Mutational analysis of a nanobody designed against an acylphosphatase

The target, an acylphosphatase from Candidatus Beckwithbacteria, had the sequence: MKIIVSGRIQGVGFRYWLKGKFMELGIDGKVWNNDDGTVGVEFSAGSDPSKKLLGMLKQGPPLARVDKVTILKE

The starting nanobody (VHH) had the sequence: QVQLVESGGGVVQAGGSLRLSCAASGSSYTVGDMAWYRQAPGNVRRLVAAISRDGRTINYEDSVRGRFTISRDNAENTVSLQMNSLKPEDTAIYYCNVILINARRGEELISWGQGTQVTVSS

Co-folded model of the target and the binder:
Amino acid sequence: MKIIVSGRIQGVGFRYWLKGKFMELGIDGKVWNNDDGTVGVEFSAGSDPSKKLLGMLKQGPPLARVDKVTILKE
Amino acid sequence: QVQLVESGGGVVQAGGSLRLSCAASGSSYTVGDMAWYRQAPGNVRRLVAAISRDGRTINYEDSVRGRFTISRDNAENTVSLQMNSLKPEDTAIYYCNVILINARRGEELISWGQGTQVTVSS
């Protein structure tokens, strides 16, 4: 699954928070900053931990404002 | 694509020792921090020990401090966990964790091993 997260998400610990979720859930994943201020997220879809992570991305950490979660590839 | 190959698990009596090893291969990324986590039945996966890329920052869970030693070999991209004075409460599946870094592109990959069982009998 490949996702783009939009909002106030760079510079607010979003990638650090998300890495913590990968560790907590035991999920392989990739995270990167995009030049347009979005954050890219990629992880294996189709497991219960992966569905939980998708829900967490829609909320984000307390310091972030998540405006949009765009699924580019399932 | 990263492959993590774990070894060294098994069954041991209380007071015994085991050495876990995990080798990361197949990646063009820089191997960053490496760690061992464990998961007992019915519990979440928890950190046991972590070691920074340069080996200078090492963290242990309080219950294993003084008994377990994490080390790494950057030439072989291998992390090891020497486990001494093992107790029944150390029984768990142990997972290798590796962070891979491409700093030029701001990319980080988080990868897990498949896990190795450690069972400590009383």

The site comprised the target's helical residues R15, K19, F22 and M23, the loop G26–D28 and the strand G29–N33. In the starting model, the binder's CDR3 paired with this strand, while its Y37, N97, I99 and W112 lay against target M23. Numbering is sequential along each chain. All structures and outcomes were computed, and none was tested experimentally. Each step was compared with the parent sequence, the best design up to that point.

Step 1. For E108→Q in CDR3, the predicted binding outlook was strongly negative. Binder E108 had formed a salt bridge with target K19, packed against it, and hydrogen-bonded backbone to backbone with target V31. The variant could not be placed reliably on the target. Glutamine has nearly the shape of glutamate but no charge, which suggested that the charge mattered.

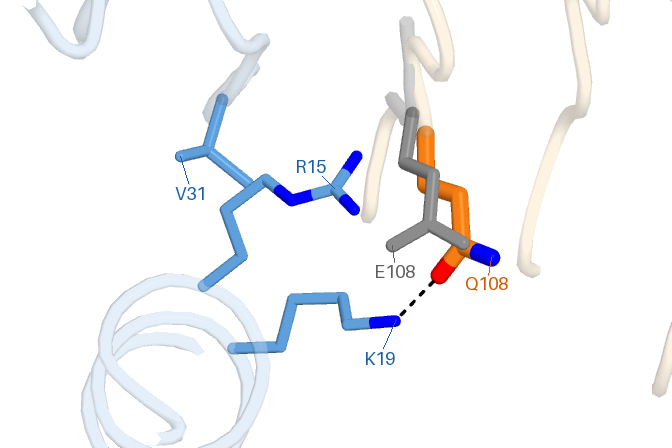
E108→Q near target R15, K19 and V31, with the old side chain in gray, the new one in orange and target residues in blue. Throughout, dashed lines are the polar contacts of just the one model drawn; some don't hold up in repeat predictions, and the text doesn't count them.

Step 2. When introduced into CDR3, G106→P was predicted to impair binding severely. The glycine backbone had hydrogen-bonded to target R15, whereas the variant had no dependable binding mode. Proline restricts the backbone and lacks an amide hydrogen, and either property may have disturbed the loop.

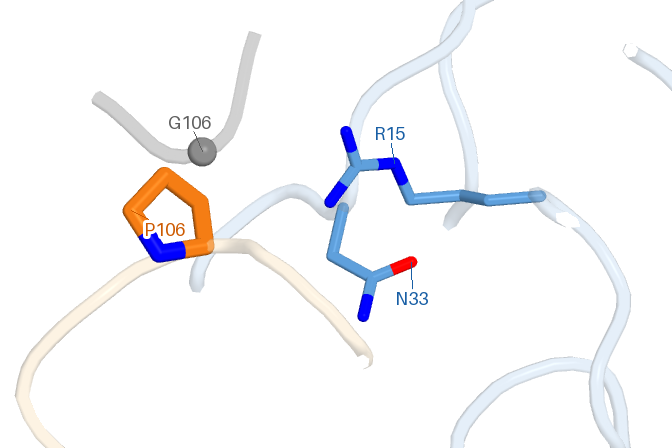
G106→P with target R15 and N33.

Step 3. E108→R/L109→W appeared highly unfavorable to predicted binding, and no convincing complex emerged. Arginine put a positive charge where the binder had paired with target K19, and tryptophan added bulk where leucine had rested on target K30. Charge repulsion was plausible, although the two effects could not be separated.

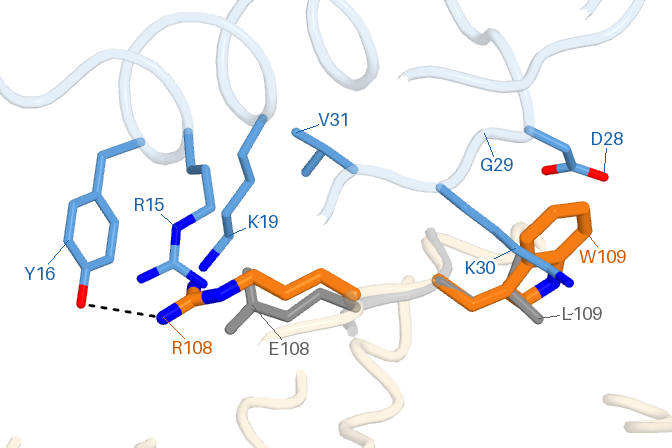
E108→R/L109→W with target R15, K19, K30, V31 and neighboring residues.

Step 4. The I110→P variant was predicted to bind far worse. Binder I110 had packed against K19, F22 and M23 of the target helix and shared a backbone hydrogen bond with target G29. The variant's position on the target was uncertain. Proline suits strand pairing poorly and offers less hydrophobic reach, so it probably compromised both roles.

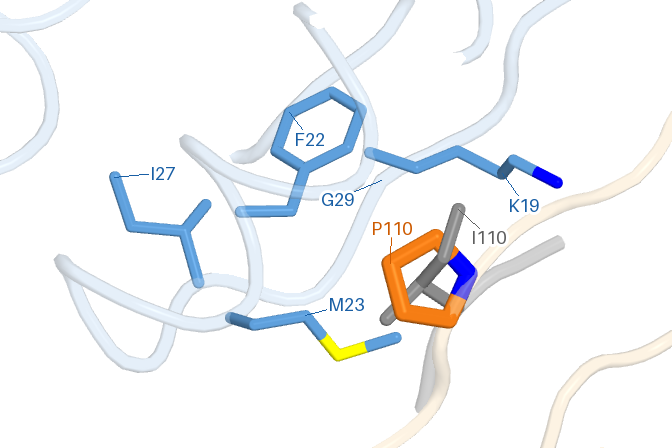
I110→P, overlaid on the parent's pose, with target K19, F22, M23, I27 and G29.

Step 5. The outcome of L109→I was a predicted gain in binding. Isoleucine packed against target K30 as leucine had, and binder E108 acquired a salt bridge with target R15. Beta-branched residues favor an extended backbone, which may have steadied this stretch of CDR3 and positioned the neighboring acid. The variant became the parent sequence.

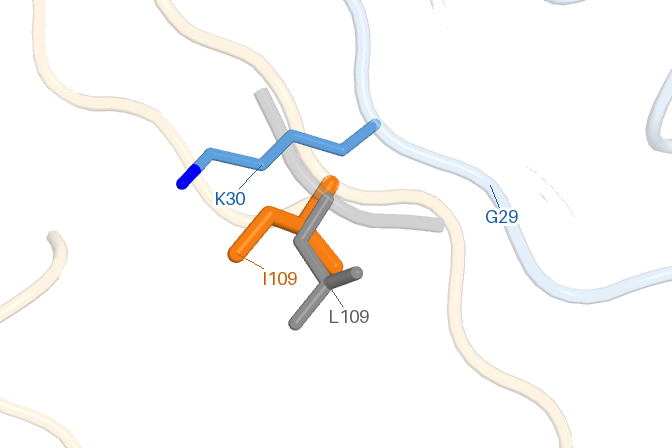
L109→I with target G29 and K30.

Step 6. N97→S/G106→A probably left the binder much weaker, according to the prediction. In the parent, binder N97 only grazed target M23, while the G106 backbone hydrogen-bonded to target R15 and N33. Both mutations were modest, yet no reliable complex was obtained. The contacts did not explain so large a loss or identify its source.

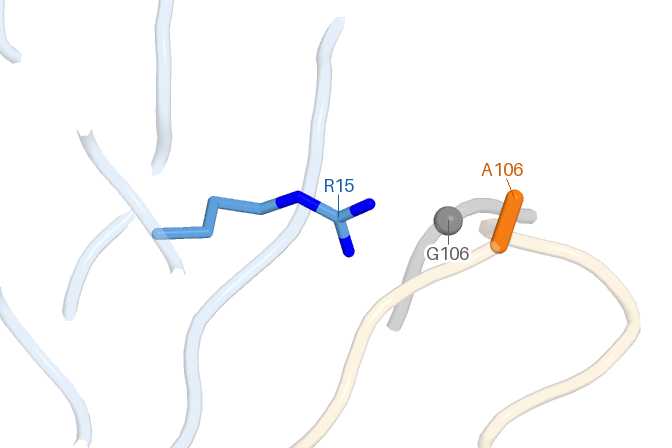
G106→A, overlaid on the parent's pose, with target R15.

Step 7. For N97→G/G106→K/I110→K, the computed outlook was very poor, with no well-defined binding mode. Glycine removed the side chain near target M23. The lysines brought positive charge toward target R15 and K19, and one replaced the isoleucine that packed against target F22. Repulsion and lost hydrophobic packing were both possible, but no mutation was isolated.

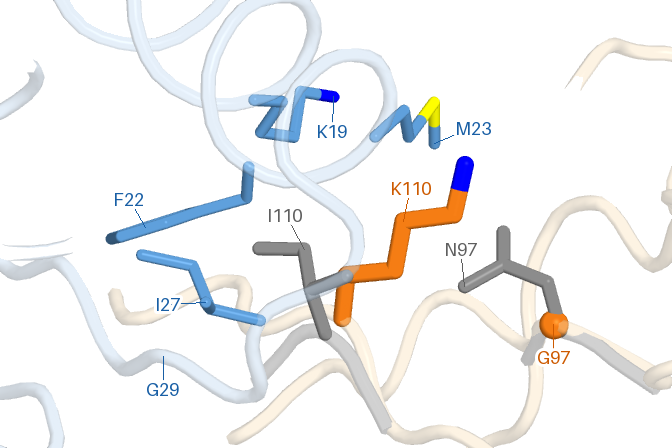
I110→K/N97→G, overlaid on the parent's pose, with target K19, F22, M23, I27 and G29.

Step 8. Placed in the parent sequence, G106→T improved predicted binding. Threonine retained the backbone hydrogen bonds to target R15 and N33, and the backbone of binder R105 gained one to R15. Glycine was therefore dispensable. Threonine's preference for extended conformations may have ordered the end of the paired segment, and the mutation was carried forward.

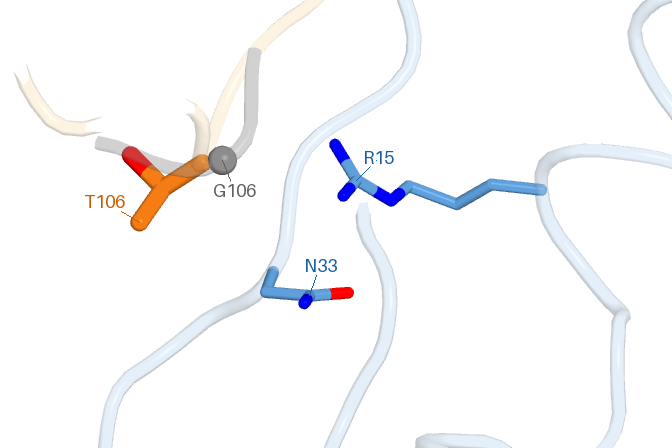
G106→T with target R15 and N33.

Step 9. E108→L/I110→Y/S111→D seemed very unfavorable to binding in the model, which found no credible arrangement of the two chains. Leucine could not reproduce the salt bridges with target R15 and K19. Tyrosine needed more room than isoleucine beside target F22, and aspartate placed an acid where serine had brushed the acidic target D28. Any of these could have contributed.

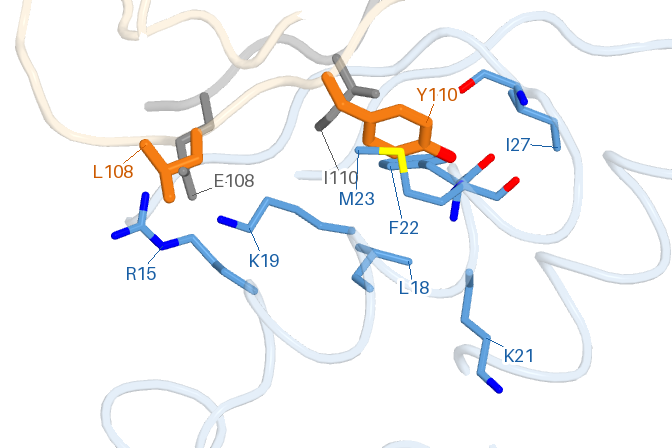
I110→Y/E108→L, overlaid on the parent's pose, with target R15, K19, F22, M23 and neighboring residues.

Step 10. The Y29→H/R104→K variant was predicted to bind about as well as the parent. Binder Y29, in CDR1, had made marginal contact with target K30, as had R104, in CDR3, with target D35. Neither replacement kept a persistent contact. These peripheral positions apparently tolerated a pair of chemically similar substitutes, but the parent was retained.

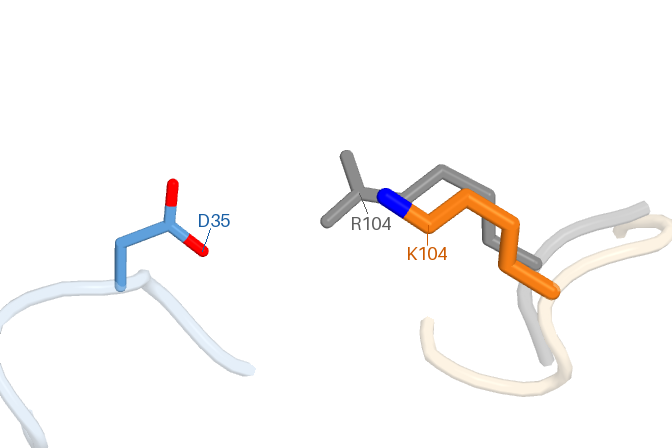
R104→K with target D35.

Step 11. The outcome of T106→L was a large predicted loss of binding. Leucine kept the backbone hydrogen bond to target R15 and packed against target N33, but the backbone pairing with N33 disappeared. The longer side chain may have displaced the end of the strand, with the new packing insufficient to compensate.

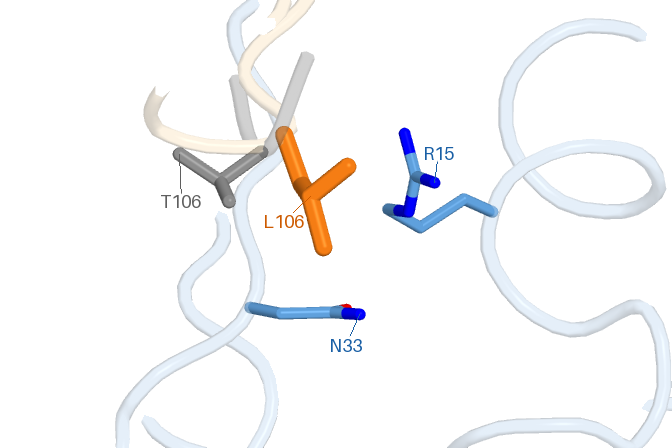
T106→L with target R15 and N33.

Step 12. Y29→S probably left the binder holding the target less tightly, as modelled. The light contact between binder Y29 and target K30 vanished, but it had also vanished with histidine in step 10 without evident cost. A ring at this position might instead support the binder's own loops, although the contacts could not establish this.

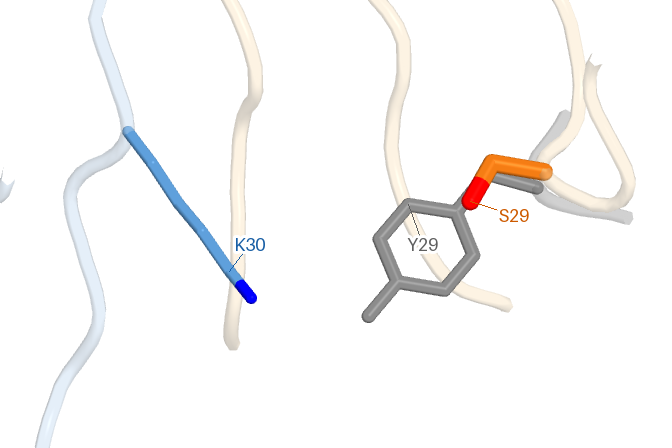
Y29→S with target K30.

Step 13. For D33→R/I101→Y, the predicted binding outlook was positive. Neither binder D33, in CDR1, nor I101, in CDR3, had been in sustained contact with the target. Afterwards, arginine just reached target M23, while tyrosine still made no lasting contact. So small a difference did not explain the gain, which may have been indirect. Both mutations entered the parent sequence.

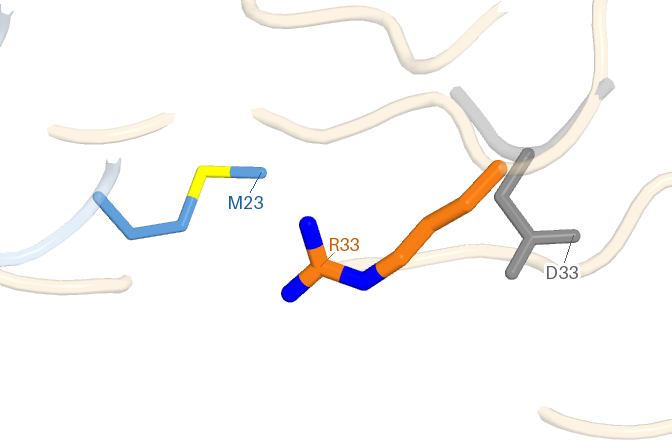
D33→R with target M23.

Step 14. When introduced into CDR3, L100→F/E108→D/S111→L improved predicted binding. Aspartate, though shorter than glutamate, preserved the salt bridges with target R15 and K19 and the backbone bond to target V31. Leucine packed against target D28, which serine had scarcely reached. Binder position 100 remained without a stable target contact, and binder N97 lost its packing against target M23. The added packing at 111 may have helped, but only the combination was assessed. All three mutations were kept.

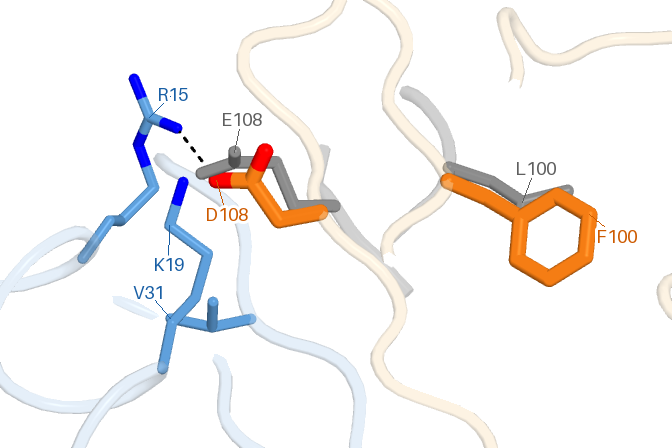
E108→D/L100→F with target R15, K19 and V31.

Step 15. R33→S/T106→I/D108→E appeared strongly unfavorable to predicted binding. Serine gave up the faint contact with target M23, but isoleucine kept the packing and backbone bond to target N33, and glutamate kept the salt bridges. The contacts thus offered little explanation. Since glutamate had served in earlier parents, the loss of the arginine or of the threonine hydroxyl was suspect, though neither was isolated.

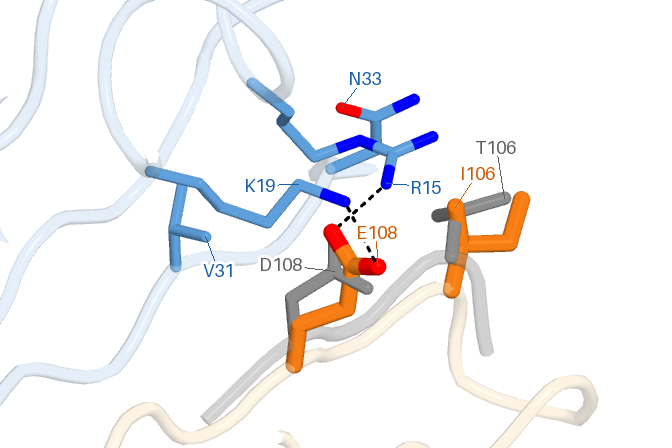
D108→E/T106→I with target R15, K19, V31 and N33.

Step 16. The N97→K/E107→D/I109→Y variant was expected to bind far worse, and it could not be positioned with confidence. Binder E107 had packed against target K30 and W32 and formed a salt bridge with K30, against which I109 also rested. Aspartate may have been too short and tyrosine too bulky, while lysine added a charge near the hydrophobic target M23. Their separate effects remained unknown.

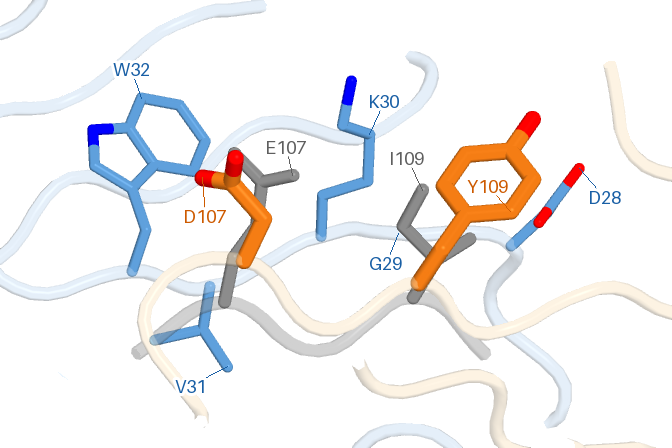
E107→D/I109→Y with target D28, G29, K30, V31 and W32.

The best design was that of step 14, which carried D33→R/L100→F/I101→Y/G106→T/E108→D/L109→I/S111→L. It was predicted to bind far better than the starting nanobody, through a confidently modelled interface.

Its sequence was: QVQLVESGGGVVQAGGSLRLSCAASGSSYTVGRMAWYRQAPGNVRRLVAAISRDGRTINYEDSVRGRFTISRDNAENTVSLQMNSLKPEDTAIYYCNVIFYNARRTEDIILWGQGTQVTVSS

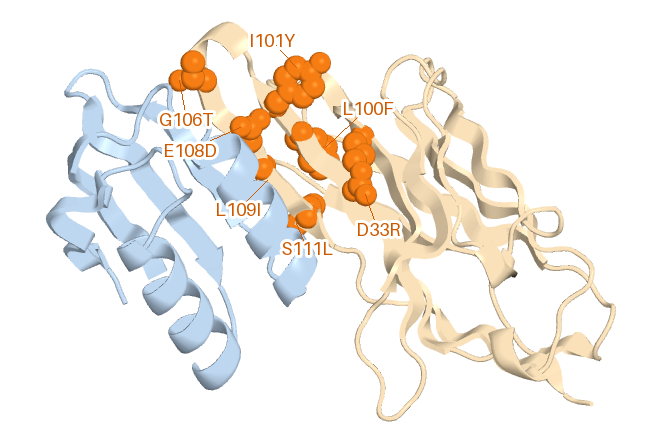
The final complex, with the target in pale blue, the binder in pale orange and side chains differing from the start as orange spheres.

Overall, the predictions favored an extended CDR3 whose positions 106, 108 and 110 paired through the backbone with target N33, V31 and G29. They favored threonine at 106 and an acid of either length at 108, facing target R15 and K19. Isoleucine suited 109, against target K30, and 110, against target K19 and F22. The best model also used glutamate at 107 against target K30 and W32, and leucine at 111 against target D28. Binder I99 covered target K19 and M23, and framework W112 packed against M23 and hydrogen-bonded to the G26–D28 loop, though neither position was varied. The predictions disfavored removing the charge at 108, proline at 106 or 110, leucine at 106 and serine at binder position 29. Large aromatic residues at 109 or 110 and positive charges facing the basic helix also fared poorly, but were tested only in combination with other mutations.